# Fitting a minibinder to a RES domain protein

An arginine juts from a helix of our target, a RES domain-containing protein from Solirubrobacterales, amid a site rich in leucines and prolines. Facing it is a helical minibinder of 72 residues. Structures and outcomes here are all computed, with each mutation's effect inferred from a predicted complex, never measured.

Target sequence: MLDVDPVPVAWQAVRHSPHPSELLGRPARPTDGRWLRAAVASGLYLADEPDTAVAEWYRLLAERGIPPRFGVPFELHVWSVDVTLADLSSPDRPARVGLERPRPSRRTWSAYQDVGDQLHAEGWAGLVAPSAARPEGRIACLFCESWPPAGAEPISRSTVADVPPPPTGMTT

Starting binder: MDEELEKILEEIKDYFGFDSKEEVKEALREAFKGLSKEEKERFLGQIILYAIDGVKDGMAALKKLIEFVENA

Predicted structure:
Amino acid sequence: MLDVDPVPVAWQAVRHSPHPSELLGRPARPTDGRWLRAAVASGLYLADEPDTAVAEWYRLLAERGIPPRFGVPFELHVWSVDVTLADLSSPDRPARVGLERPRPSRRTWSAYQDVGDQLHAEGWAGLVAPSAARPEGRIACLFCESWPPAGAEPISRSTVADVPPPPTGMTT
Amino acid sequence: MDEELEKILEEIKDYFGFDSKEEVKEALREAFKGLSKEEKERFLGQIILYAIDGVKDGMAALKKLIEFVENA
Repeated sequence: MLDVDPVPVAWQAVRHSPHPSELLGRPARPTDGRWLRAAVASGLYLADEPDTAVAEWYRLLAERGIPPRFGVPFELHVWSVDVTLADLSSPDRPARVGLERPRPSRRTWSAYQDVGDQLHAEGWAGLVAPSAARPEGRIACLFCESWPPAGAEPISRSTVADVPPPPTGMTT
Repeated sequence: MDEELEKILEEIKDYFGFDSKEEVKEALREAFKGLSKEEKERFLGQIILYAIDGVKDGMAALKKLIEFVENA
């Protein structure tokens, strides 16, 4: 049993997504993320607010070596989240399970994935943790037993047509 | 044979669940009919951003995909 506490999460959460939503007319297959291997379950990653989602978008561009002008247009999807999650949200809480604060890098993902996979095995609905792209921001990873996952409901979509300004607090 | 292009197509195949790289090639050609070069660049940017996990030089990948689509 991992040393984590539950926290109720009630967010108008935000996810960046491709435009159009189904590239090549096909849905994406589940892929590994920082906190969960696709072989274990699908993960839905949601940011606490738009600035965090945009920071994550900028970080993904940097990881791919793509100037931001090639990443627009994209979509921001808003989700209503009301669910109890495993709390890794403060800077000190990842250390309680033997993790450093998340940083932009895939090299350490296996340690985070081991924790996320174990939380899934223990029956948690998901986790909340600091954003690797924006340290004051938070990310929820919801473990999807069904679509949409319990406690989350899509609300709206909007298109971001032009390169947004870098949000405050984004890592460089 | 362009090894880098083949790896890119394999990742797209896996991400979208196509049965073969030939299906990927057909899907790309069909999706881009009637698009301007700029529109193709923006669409391929989305593909590289979201569908290709193992590529570190996204601009090189974009260039190869544009050349592939333009020559189809």

That arginine is the target's R64. The binder's third helix and the following loop lie against it, while the first helix reaches the target's loop from L23 to T31. Mutations are always in the binder, and each mutant is built on the running best, initially the starting design.

1. M59E changes a methionine in the fourth helix that rests on the target's P67 and F70. Predicted affinity is higher than the starting design's. The glutamate keeps that packing and adds a salt bridge to the target's R69, while the backbones of binder residues 58 and 59 gain hydrogen bonds to G65. These gains probably outweigh the bonds to R64 that the binder's I48 and L49 give up. M59E is carried forward.

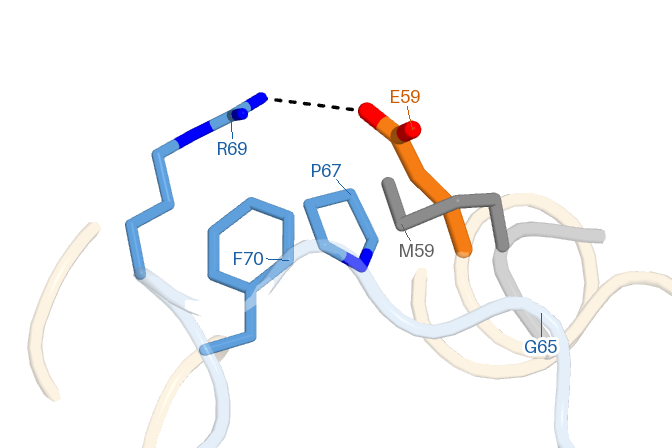
M59E beside the target's G65, P67, R69 and F70, with the old side chain gray, the new one orange and target residues blue. These views use one predicted model apiece and draw its polar contacts as dashes; a bond that most other predictions lack is treated as absent in the text.

2. F16D replaces a first-helix phenylalanine that packs against the target's L23, L24 and R26. With it in place, the target is predicted to be engaged far worse than by the running best. No reliable binding arrangement emerges. A short, charged aspartate is presumably poor cover for leucines.

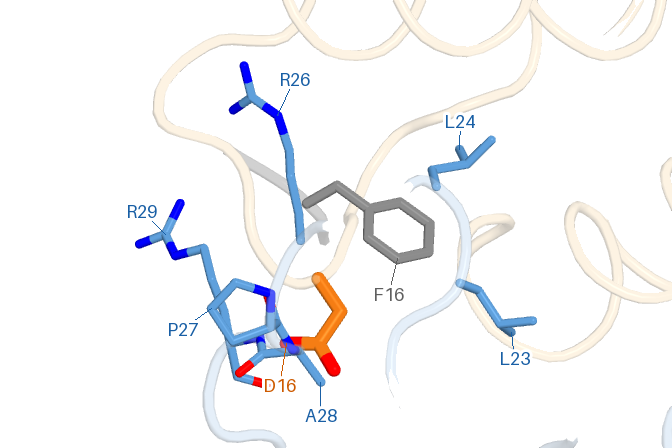
F16D laid onto the earlier design's pose, near the target's L23, L24 and R26.

3. G58N adds a side chain to a fourth-helix glycine whose backbone hydrogen-bonds with the target's R64 and G65. The mutant is modelled as much the weaker binder. Asparagine still bonds to R64, but the glycine's backbone pairing is gone, and neighboring E59 loses the target's G65, P67 and R69. The chains may sit too close here to admit a side chain.

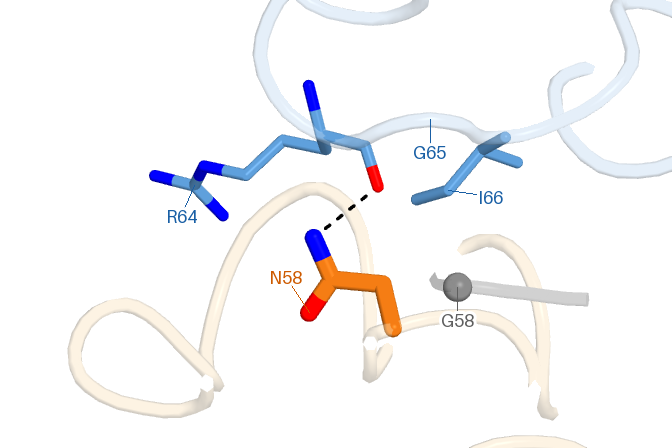
G58N with the target's R64, G65 and I66.

4. G58Q puts the longer glutamine at that same glycine, against the target's R64 and G65. It should bind far less tightly than the running best. Glutamine packs on the target's I66, and this time E59 keeps its contacts. The backbone bonds at position 58 vanish again, making them the likelier common cause.

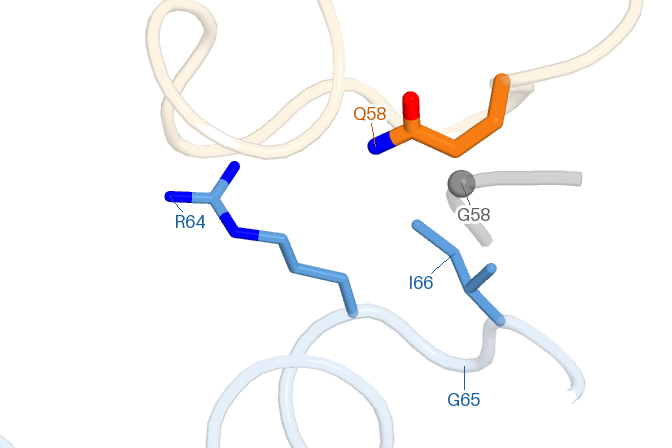
G58Q with the target's R64, G65 and I66.

5. G45Q and K56L change a third-helix glycine that grazes the target's I66 and F70, and a loop lysine that skims E63 through G65. Compared with the running best, the mutant shows a large predicted loss of affinity. Q45 reaches the target's F70 and L56 stays peripheral, but binder residues 58 and 59 lose their bonds to G65. Added bulk at 45 may push the chains apart, though either mutation could be responsible.

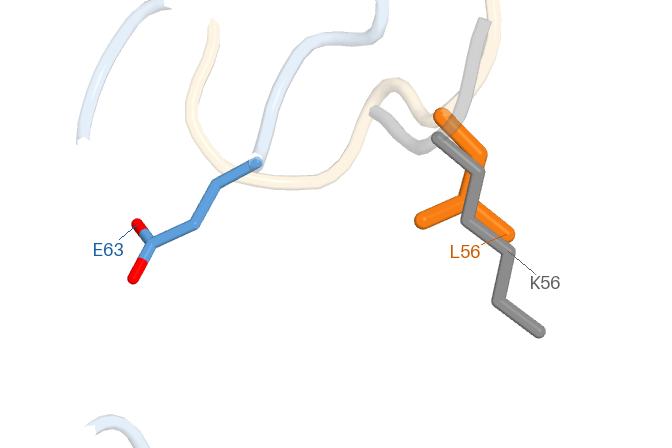
K56L near the target's E63.

6. F16Y adds a hydroxyl to the ring on the target's L23, L24 and R26, while R42Y replaces a third-helix arginine resting on V72. If both were made, binding would probably be badly compromised. Y16 hydrogen-bonds to the backbone of the target's P20 but leaves L23, and Y42 adds contact with P73. The binder's F43 and Q46 also lose leucine contacts, so the new polar bonds may come at the expense of hydrophobic packing.

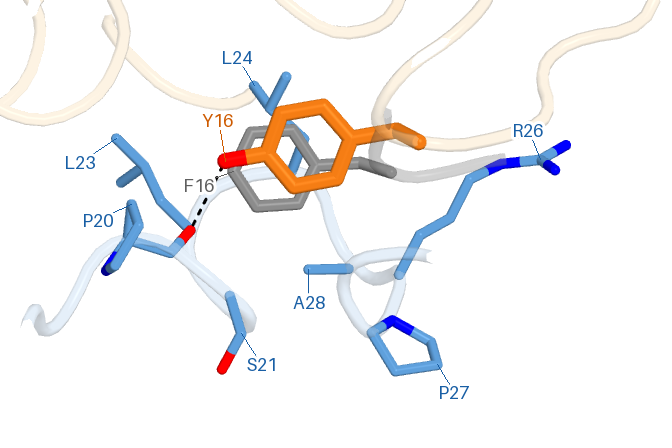
F16Y among the target's P20, L23, L24 and R26.

7. E41F and Q46K alter the third helix, where E41 leans on the target's F70, and Q46 touches L23 and bonds to the backbones of H19, G71 and P73. Predicted affinity is similar to the running best's. F41 stays on F70, and K46 keeps L23 and the P73 bond. Both positions seem tolerant, unless a gain at one masks a loss at the other. Neither mutation is kept.

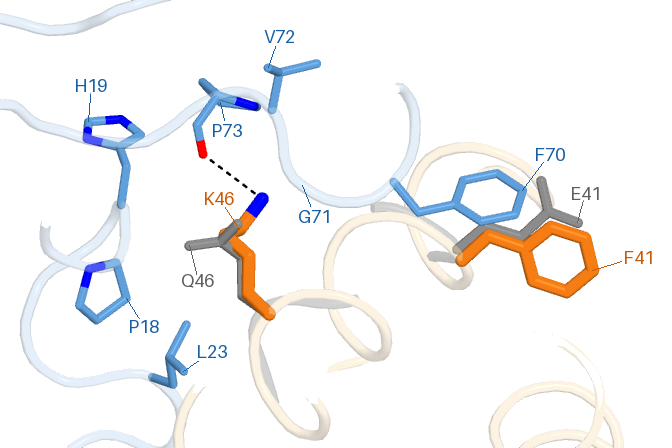
Q46K and E41F with the target's H19, L23, F70, G71 and P73.

8. F16K and K56R replace the ring on the target's L23, L24 and R26 and the lysine at the fringe of E63 through G65. With these in place, modelled engagement is far worse. Neither new side chain makes much contact, and the binder's Y15 loses the target's A28, R29 and T31. Given the F16D result, the missing ring is the main suspect.

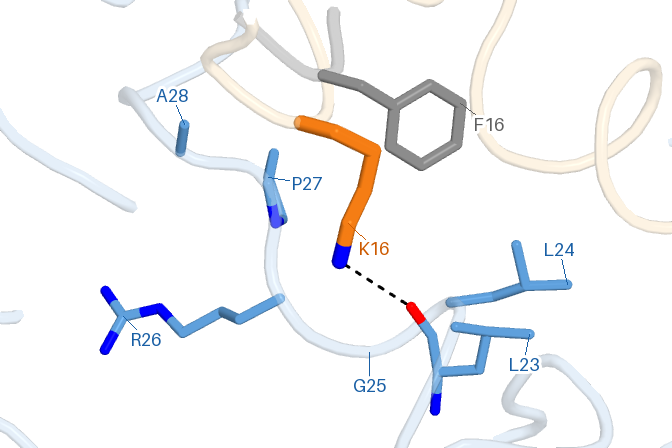
F16K near the target's L23, L24, G25 and A28.

9. D57W changes a loop aspartate that brushes the target's R64 and G65, and E59M removes the glutamate paired with R69. This mutant is predicted to be the weaker binder by a wide margin. The tryptophan finds little to touch. Methionine still covers P67 and F70, but the salt bridge and the backbone bonds to G65 disappear. Undoing the first mutant's gain probably explains part of the drop.

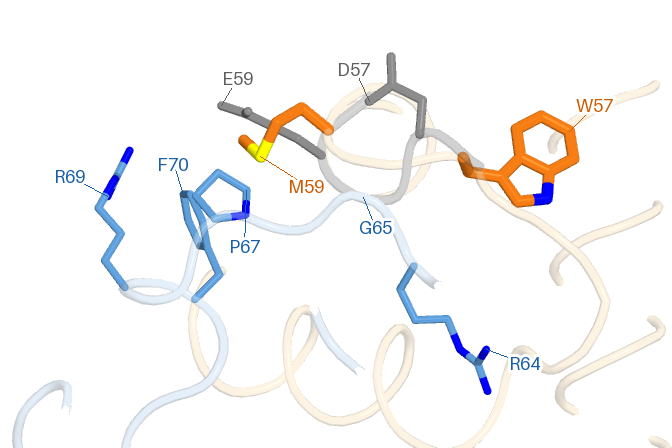
E59M and D57W with the target's R64, G65, P67, R69 and F70.

10. I52F changes a loop residue whose backbone bonds to the target's R64, and G58A adds a methyl to the glycine paired with R64 and G65. The mutant should bind much less tightly than the running best. F52 keeps its bond. A58 packs on R64 and I66 but loses the backbone pairing, and E59 slips off G65 and P67. Even alanine may be too large, although I52F could contribute.

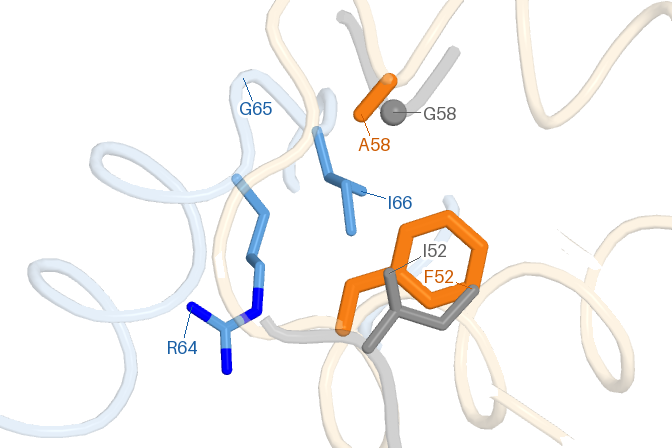
G58A and I52F with the target's R64, G65 and I66.

11. R42E reverses the charge beside the target's V72, and Y50M replaces a third-helix tyrosine that packs on H16, S17 and P18 and hydrogen-bonds to H16. The computed result is a large loss of affinity. The complex cannot be modelled with confidence, so there are no new contacts to read. Losing the tyrosine's flat ring and hydroxyl is a plausible cause, but so is the charge reversal.

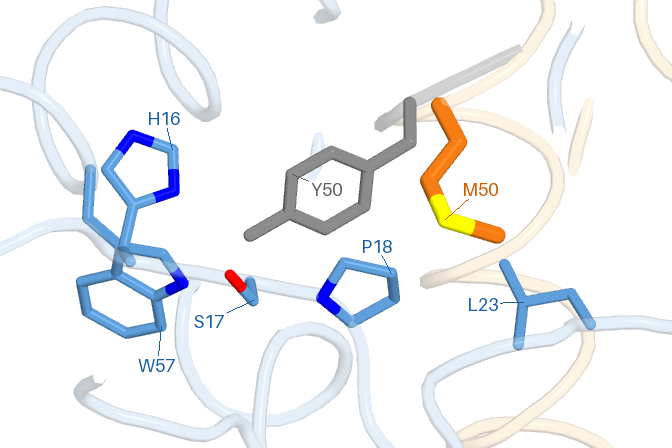
Y50M laid onto the earlier design's pose, near the target's H16, S17 and P18.

12. Y50F removes only the hydroxyl from the tyrosine bonded to the target's H16, and K56Y replaces the lysine skimming E63 through G65. If both were made, binding would probably be compromised. F50 keeps the ring's packing and adds the target's L60, while Y56 makes backbone bonds with E63 and G65. The lost hydrogen bond to H16 may matter more than these gains, though the mutations are not tested separately.

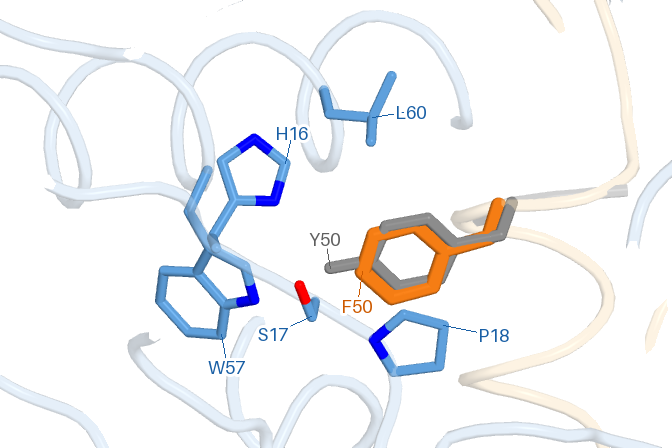
Y50F with the target's H16, S17, P18 and L60.

13. E23N changes a second-helix residue that hardly reaches the target's R26, and E59D shortens the glutamate touching G65, P67, R69 and F70. Predicted affinity is far lower. N23 makes no lasting contact, and D59 keeps G65 and P67 but loses R69 and F70, suggesting that the acid needs glutamate's reach. The binder's Y15 also shifts along the target's loop, so E59D may not be solely to blame.

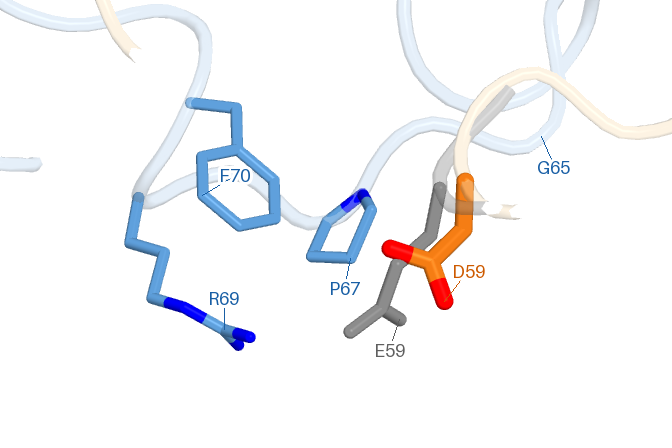
E59D with the target's G65, P67, R69 and F70.

14. I47V trims a third-helix isoleucine packed on the target's L23 and L24, and G54D changes a loop glycine that grazes R64. With both in place, the target is predicted to be engaged better than by the running best. V47 only brushes L23, and D54 has no steady partner. The binder's Q46 gains packing on the target's H19 and loses its bond to G71. These contacts do not explain the improvement. Both mutations are carried forward.

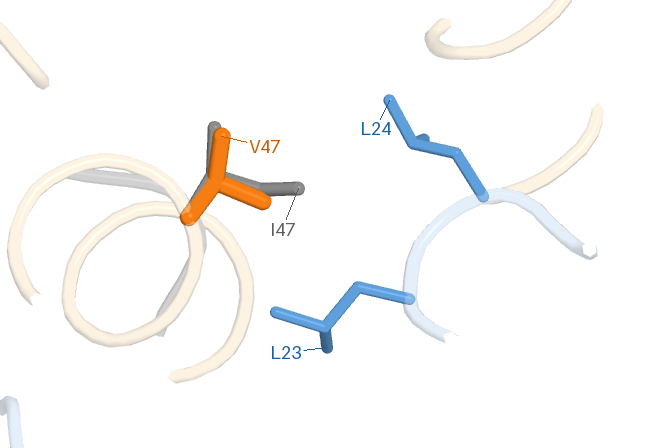
I47V beside the target's L23 and L24.

15. E41N changes the glutamate leaning on the target's F70, and E59M again removes the partner of R69. Against the updated running best, this mutant is the weaker binder in the prediction. Both new residues touch F70, but the salt bridge and the backbone bonds to G65 go, as does the binder's L62 packing on F70. The result fits a preference for glutamate at 59, with E41N's share unknown.

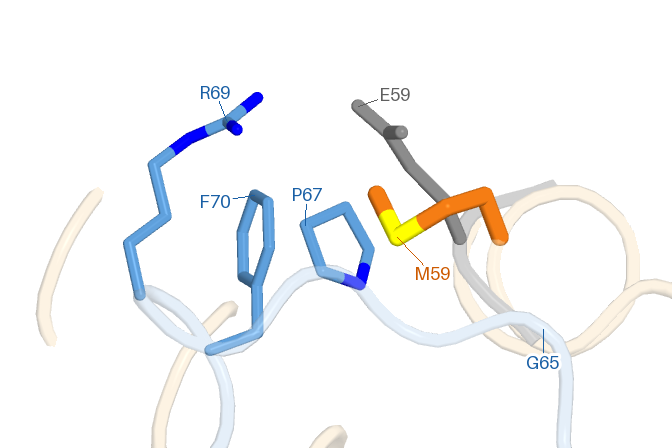
E59M with the target's G65, P67, R69 and F70.

16. F16E and E41M replace the ring on the target's L23, L24 and R26 and the glutamate on F70. The mutant should bind far less tightly than the running best. M41 holds on to F70, but E16 scarcely meets the leucines, and the binder's Y15 slides from the target's R29 and T31 toward P27. As with the other charged replacements, losing hydrophobic cover at 16 is the likely cause.

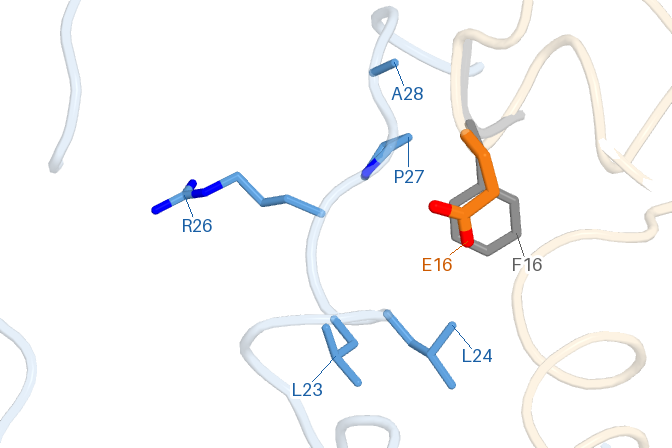
F16E near the target's L23, L24, R26 and A28.

The best design overall is mutant 14, carrying I47V, G54D and M59E. Its interface is modelled with confidence, and it is predicted to bind better than the starting design.

Final binder: MDEELEKILEEIKDYFGFDSKEEVKEALREAFKGLSKEEKERFLGQVILYAIDDVKDGEAALKKLIEFVENA

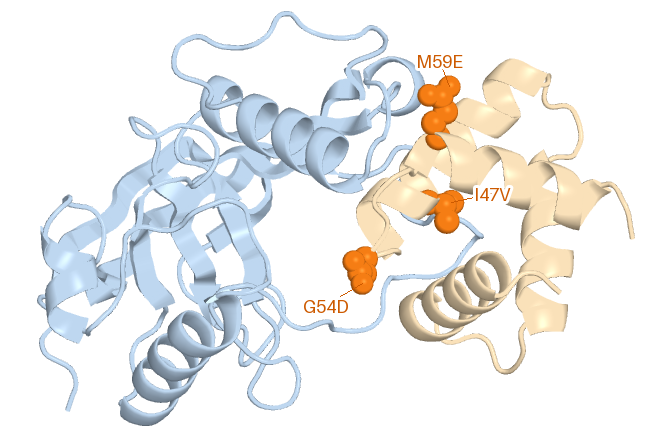
The final complex, with the target pale blue, the binder pale orange and side chains that differ from the start as orange spheres.

The predictions favor a binder that covers the target's L23 and L24 with phenylalanine at 16, supported by its own F18 and F43. They favor glycine at 58, letting the backbone pair with the target's R64 and G65, and glutamate at 59, long enough to lie over P67 and F70 and reach R69. Tyrosine at 50, bonded to the target's H16, looks worth keeping, though that evidence comes from double mutants. Valine at 47 and aspartate at 54 are favored as a pair, and positions 41 and 46 seem to allow some freedom.

The changes to avoid, by these predictions, are a charge at 16, a side chain at 58, and a shorter acid or methionine at 59. Extra contacts elsewhere are unlikely to pay if they disturb the leucine packing or the close backbone fit at the target's R64 and G65.